The target was a response regulatory domain-containing protein from Pseudomonadota, possibly just one domain of it: MTSTPSSTHTDEQEYLYTALVVDDSAAIRKQLELELRSANIKAEFAETGEEALEKSAQKLYDLIFLDVIMPGIDGYEVCRKMRTSKAMKKTPIIMLSGKTSPLDEVQGVIAGASTYLTKPVQPEQFQKTLTRVSKWLTNFAR

The starting design was a 71-residue minibinder: MSKEQEDRILKFLEIFFKKYKENGVVFYDELDEDYFDALGEYNDNGTFYVEDDEDMIRLAEKYLEILRERQ

A model of the two together, with the target as the first chain:
Amino acid sequence: MTSTPSSTHTDEQEYLYTALVVDDSAAIRKQLELELRSANIKAEFAETGEEALEKSAQKLYDLIFLDVIMPGIDGYEVCRKMRTSKAMKKTPIIMLSGKTSPLDEVQGVIAGASTYLTKPVQPEQFQKTLTRVSKWLTNFAR
Amino acid sequence: MSKEQEDRILKFLEIFFKKYKENGVVFYDELDEDYFDALGEYNDNGTFYVEDDEDMIRLAEKYLEILRERQ
């Protein structure tokens, strides 16, 4: 099984989609980069909500992973601001949360989240979410 | 927040979580026009603005009541 030298082929392949991963933890950003690459999605990063808003204003991402708890503006405020953009009305925004209370869920939905993932991020659940999003992207991006 | 606006948000939450339970992800283009019409003056960006923290808490409590009654 040498279906192509994995390191060379994957590093130089043209990705189908681009995601913005917004989290101040380097470990989370690295984990998500590896998971996204396996789904042919290029990861770009922001460490703060302000950086995320700046980057999303300069480039339209196909999907966004957004940490809830961050110094400065929190993930709900970021999500709400992103949704005020007509270009981002339908962009999947996946919240990353250590909390799953009903209040947190309602807060996320009202802010415009498409779903949430509980930290620590479990690879099986993450890949299920990616499968749904990738399937939608093939239909929507056409 | 008016009672009418509150009822619209609660209806949207019910629709959202029904789709969320089915698919694990809700895609806003899959919320058809009937859902938007039922929600009334839904935000063009697919969000509602709730300014007051007490209004947010009350919405969450009422939503929990709806969930408990349906189980």
């Amino acid at each position: 099984m040498t279906s192509t030298p994995s390191s060379t082929h994957t590093d130089e392949q043209e990705y189908l989609y681009t995601a913005l991963v917004v989290d101040d933890s380097a470990a989370i950003r690295k984990q998500l980069e590896l998971e996204l690459r396996s789904a042919n999605i290029k990861a770009e990063f922001a460490e703060t909500g302000e950086e995320a808003l700046e980057k999303s204003a300069q480039k339209l991402y196909d999907l966004i992973f957004l940490d809830v708890i961050m110094p400065g503006i929190d993930g709900y405020e970021v999500c709400r601001k992103m949704r005020t953009s007509k270009a981002m009305k339908k962009t999947p925004i996946i919240m990353l949360s250590g909390k799953t209370s009903p209040l947190d869920e309602v807060q996320g939905v009202i802010a415009g989240a498409s779903t949430y993932l509980t930290k620590p991020v479990q690879p099986e659940q993450f890949q299920k979410t990616l499968t749904r999003v990738s399937k939608w992207l093939t239909n929507f991006a056409r | 927040m008016s009672k009418e606006q509150e009822d619209r948000i609660l209806k949207f939450l019910e629709i959202f979580f029904k789709k969320y339970k089915e698919n694990g992800v809700v895609f806003y283009d899959e919320l058809d026009e009937d859902y938007f019409d039922a929600l009334g003056e839904y935000n063009d960006n697919g969000t509602f603005y709730v300014e007051d923290d007490e209004d947010m808490i009350r919405l969450a409590e009422k939503y929990l009541e709806i969930l408990r009654e349906r189980q």

The site was a largely hydrophobic helix on the target, bearing V106, V109 and I110, together with the loop and strand that follow it (G112 to T115) and a neighbouring patch formed by P92, R132, V133 and W136. The binder's first and third helices lay against the target helix. A binder loop, G24 to D29, ran past target S114 and T115 toward W136, while a later loop reached target R80, R83 and T84.

All structures and binding effects here were computed, not measured, and may be mistaken. Each step made an edit to the best design so far, the incumbent, and was compared with it.

## Step 1: E30P

In the E30P variant, the binder's predicted hold on the target was weaker. Binder E30, a loop residue, had only grazed target W136, and proline made no steady contact. The binder shifted, gaining contacts at target K89 and T84 while its Y20, G24 and V25 lost theirs with target S114 and T115. Proline's restricted backbone may have disturbed the loop, although losing the glutamate could itself have mattered. The edit was dropped.

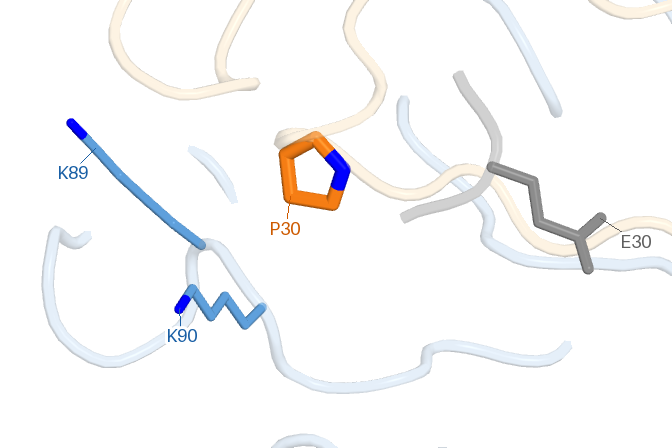
E30P near target K89 and K90, with the old binder laid onto the new pose, the old side chain in gray, the new one in orange and target residues in blue. Dashes in these pictures mark polar contacts in a single prediction; a bond that most other predictions lack is treated as absent in the text.

## Step 2: V26Y

Upon V26Y, the complex was predicted to form far less readily. Binder V26 had made a backbone-to-backbone hydrogen bond with target S114, and with tyrosine there was no reliable pose to inspect. Valine favors an extended backbone, and a large ring may not fit where the chains approach so closely. Valine stayed.

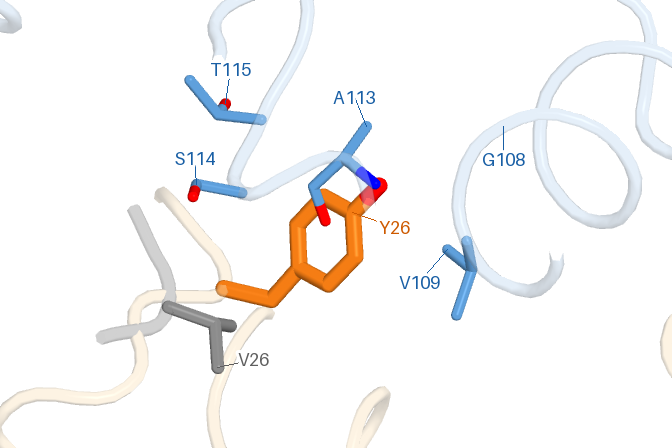
V26Y laid onto the earlier design's pose, beside target V109, A113, S114 and T115.

## Step 3: V50I

V50I left the design about as good a binder in the prediction. Both side chains packed against target I110 from the binder's later loop, and the variant added a backbone hydrogen bond to target R80. The position apparently accepted either branched hydrophobic residue, but the edit was not kept.

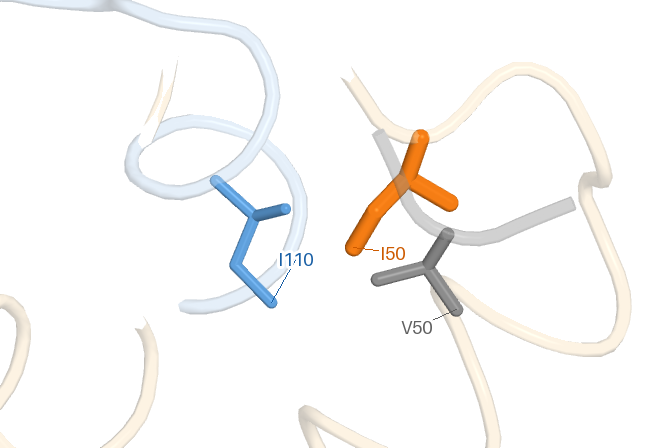
V50I beside target I110.

## Step 4: F27Y

The predicted effect of F27Y on binding was negative. Binder F27 had nestled among target P92, R132, V133 and W136, whereas the variant could not be placed with confidence. Tyrosine adds only a hydroxyl, so one possible cause was the cost of burying a polar group in mostly nonpolar surroundings. Phenylalanine was retained.

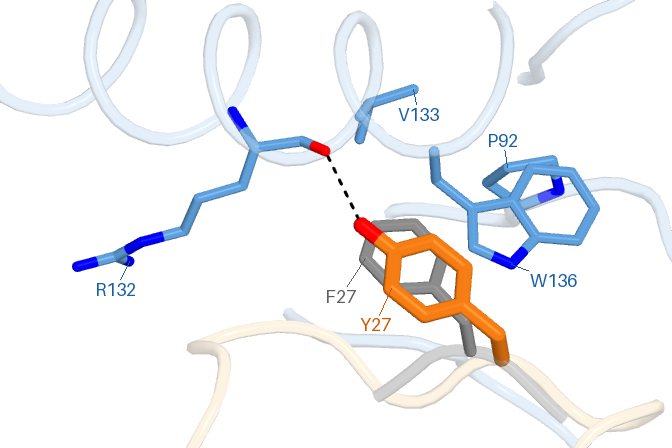
F27Y with target P92, R132, V133 and W136.

## Step 5: F48L

In the F48L variant, the modelled hold on the target was essentially unchanged. The binder's loop residue F48 had rested on target I110, while leucine merely brushed target R80, R83 and A111. Elsewhere, binder D53 gained a salt bridge to target R80, and binder A60 lost touch with target L103. The ring seemed dispensable, but the incumbent stood.

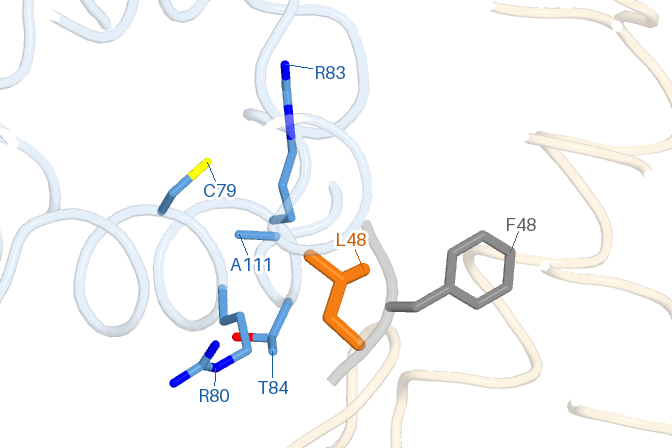
F48L near target R80, R83 and A111, with the old binder laid onto the new pose.

## Step 6: V26H

Upon V26H, the complex was expected to form much less readily. No trustworthy pose replaced the one in which binder V26 paired with the backbone of target S114. Histidine and tyrosine had now fared alike, suggesting that this position needed a compact side chain to keep the backbones together. The edit was discarded.

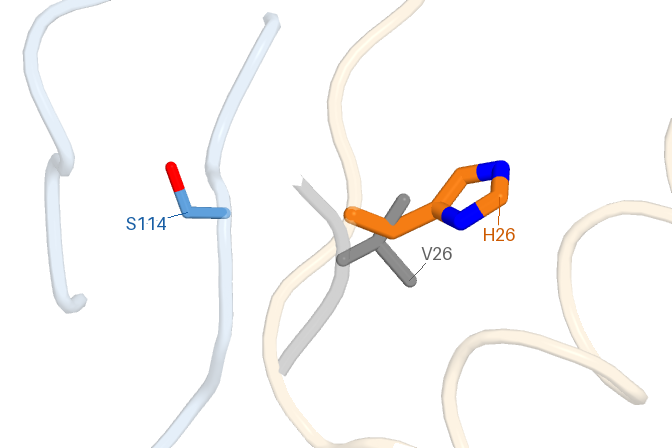
V26H beside target S114.

## Step 7: G24R

G24R left the design a far weaker predicted binder. Binder G24, just past the first helix, had hydrogen-bonded through its backbone to target T115, and the arginine variant had no dependable pose. Glycine can turn in ways other residues cannot and takes up little room, and either property may have been needed here. Glycine stayed.

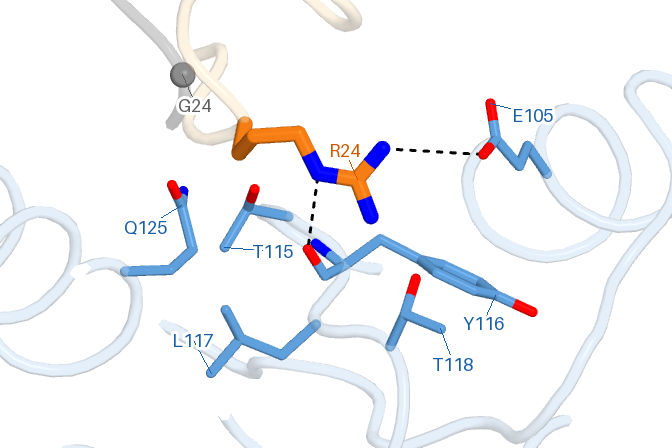
G24R with target E105, T115, Y116 and L117.

## Step 8: V25F

The computed effect of V25F on binding was positive. In the binder's loop, V25 had touched only target S114 and T115. Phenylalanine kept those contacts and reached target P92, I94, T129 and V133, probably filling a hydrophobic recess that valine was too short to occupy. Binder Y28, D29 and Y49 also gained contacts, although A60 left target L103. The V25F design became the incumbent.

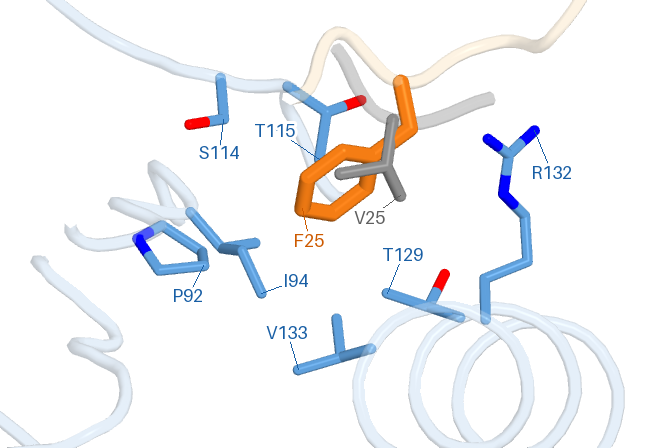
V25F among target P92, I94, S114, T115, T129 and V133.

## Step 9: F17Y

In the F17Y variant, the predicted hold on the target was stronger. In the incumbent, F17 on the binder's first helix had packed against target V106 and V109. Tyrosine did the same and also met target E105. Binder Y20 gained contacts with target E105 and V109, and binder K21 formed a salt bridge to E105, while binder F16 and N23 lost contacts.

A hydroxyl plausibly suited this border between hydrophobic and charged surface better than it had suited the surroundings of binder F27. The edit was carried forward alongside V25F.

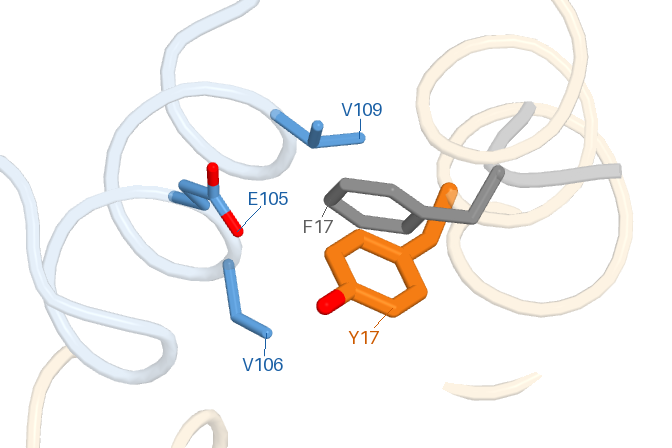
F17Y against target E105, V106 and V109.

## Step 10: N43I

Upon N43I, the complex was predicted to form far less readily. N43, on the binder's second helix, had scarcely touched target T84, and isoleucine had no steady partner. Binder F16 regained target V109, but binder Y20 and V26 lost packing, and the salt bridge from binder D37 to target K89 disappeared. So large an effect from so marginal a residue suggested an indirect cause, perhaps in the binder's own shape. The edit was rejected.

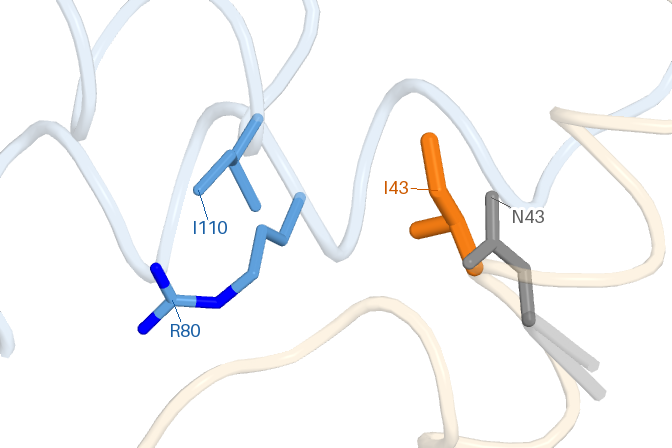
N43I with target R80 and I110, the old binder laid onto the new pose.

## Step 11: Y28F

Y28F left the design a much weaker binder in the model. The binder's loop residue Y28 had packed against target R83, K90 and G112, and phenylalanine kept only G112. The pose moved, and despite some new contacts, binder L13 and Y17 lost packing on the target helix. In the starting design, Y28 had hydrogen-bonded to the target backbone, so its hydroxyl may have helped position the loop. Tyrosine was retained.

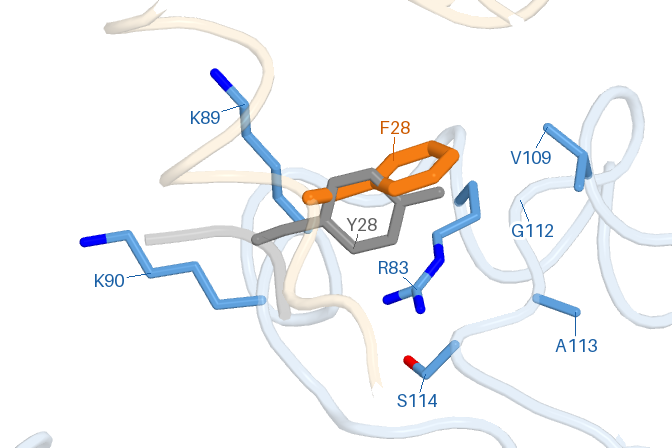
Y28F with target R83, K90, G112 and A113.

## Step 12: F36R

The predicted effect of F36R on binding was roughly neutral. F36, on the binder's second helix, had leaned on target R83 and K89, while arginine made no lasting contact. Binder E33 also lost its salt bridge to target K90, and binder V26 its packing on target S114. These contacts apparently contributed little overall. The incumbent was unchanged.

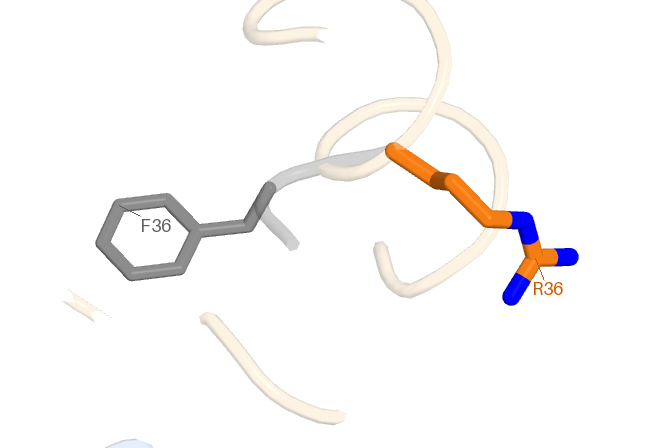
F36R, with the old binder laid onto the new pose and no target residue close enough to draw.

## Step 13: Y35E

In the Y35E variant, the computed hold on the target was stronger. Neither residue touched the target steadily from this position on the binder's second helix. Elsewhere, binder Y28, D29 and M56 gained packing on target A113, K90 and R80 respectively, while binder V26, F27 and E33 lost some. The contacts did not clearly explain the gain, though added negative charge may have suited this lysine- and arginine-rich side of the target. Y35E joined V25F/F17Y in the incumbent.

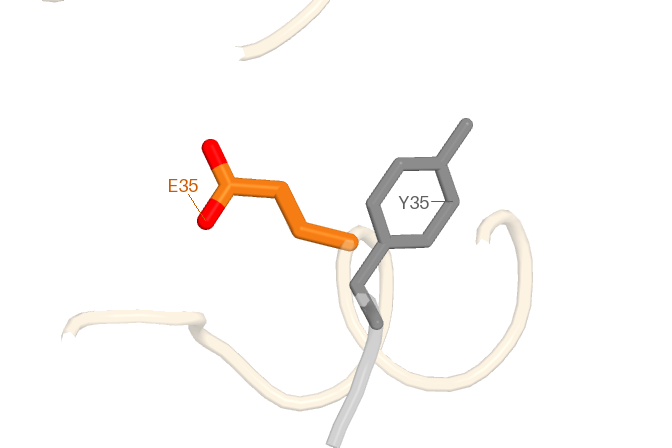
Y35E, with the old binder laid onto the new pose and no target residue near enough to show.

## Step 14: G40S

Upon G40S, the complex was expected to form much less readily. G40, on the binder's second helix, had made no steady contact, and serine just brushed target K89. Binder D29 gained target F140, but binder D53 and M56 lost their contacts with target R80, and binder Y28 its packing on target A113. Even a small side chain may have altered how the binder packed, though the cause remained uncertain. Glycine stayed.

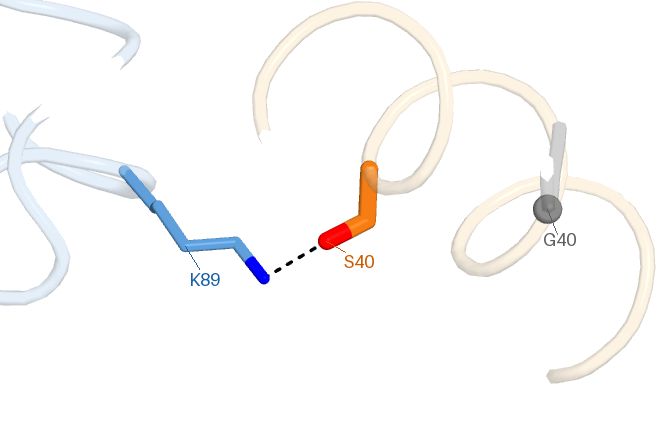
G40S near target K89, with the old binder laid onto the new pose.

## Step 15: N43Y

N43Y left the design a weaker predicted binder. Binder N43 had by now only a faint contact with target K89, whereas tyrosine packed against target R83. The added contact did not account for the decline. Since isoleucine had also done poorly, this position may have preferred a small polar residue to a larger, more hydrophobic one. The edit was dropped.

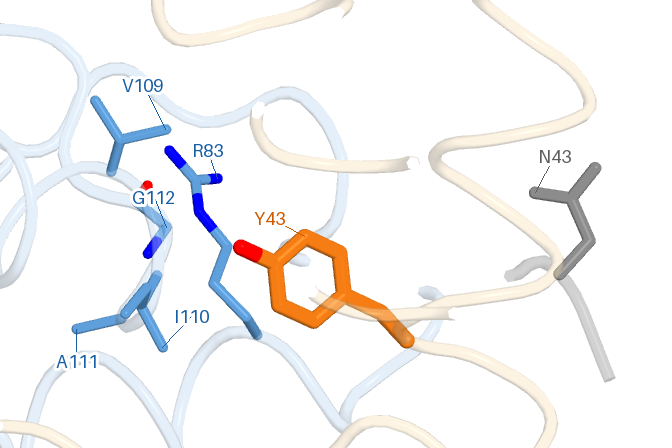
N43Y near target R83, I110 and A111, with the old binder laid onto the new pose.

## Step 16: E30M

The modelled effect of E30M on binding was strongly negative. Binder E30 had lightly touched target W136, and methionine made no steady contact. Binder F25 gained target T129 but lost I94 and S114, and binder Y28 lost its hydrogen bond to the backbone of target A113. Both proline and methionine had removed a negative charge and unsettled the loop, suggesting that the glutamate itself mattered. It was retained.

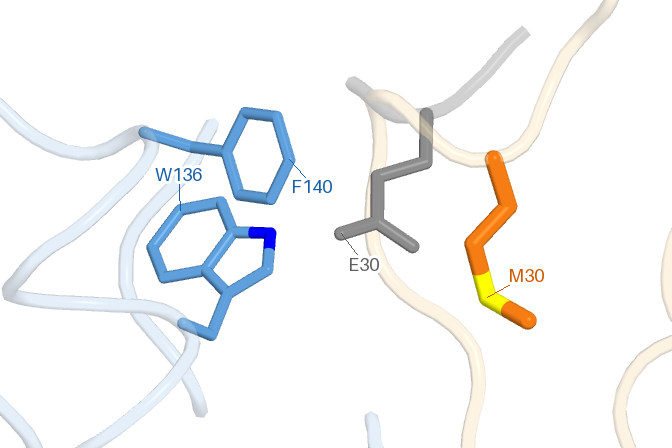
E30M near target W136 and F140.

## The resulting design

The best design was F17Y/V25F/Y35E, predicted to bind far better than the start and with a confidently modelled interface: MSKEQEDRILKFLEIFYKKYKENGFVFYDELDEDEFDALGEYNDNGTFYVEDDEDMIRLAEKYLEILRERQ

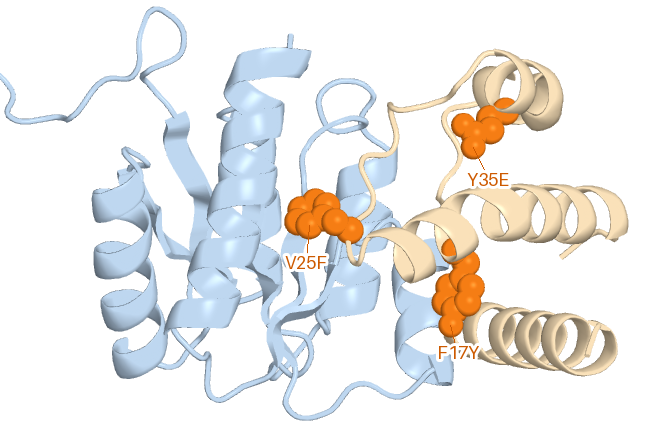
The whole final complex, with the target in pale blue, the binder in pale orange and the side chains that differ from the start as orange spheres.

## What the predictions favored

The predictions favored hydrophobic cover for target V106, V109 and I110, supplied by binder I9, F12, L13, V50, M56, A60, Y63 and L64. At the edges of that patch they favored polar partners: binder Y17, Y20 and K21 around target E105, with binder D53 pairing with target R80, albeit close to the like-charged target D74.

The binder's loop from G24 to D29 appeared especially demanding. The models favored glycine at 24 and compact valine at 26 for backbone bonds to target T115 and S114. They preferred a large hydrophobic ring at 25 for the recess at target P92, I94 and V133, phenylalanine at 27 against target W136, and tyrosine at 28 to bond to the target backbone.

With little or no direct contact, glutamates at binder 30 and 35, glycine at 40 and asparagine at 43 were also preferred, while 36, 48 and 50 tolerated the replacements tried. The predictions argued against bulk at binder 24 or 26, adding a hydroxyl at 27 or removing it at 28, and making 30 or 43 hydrophobic.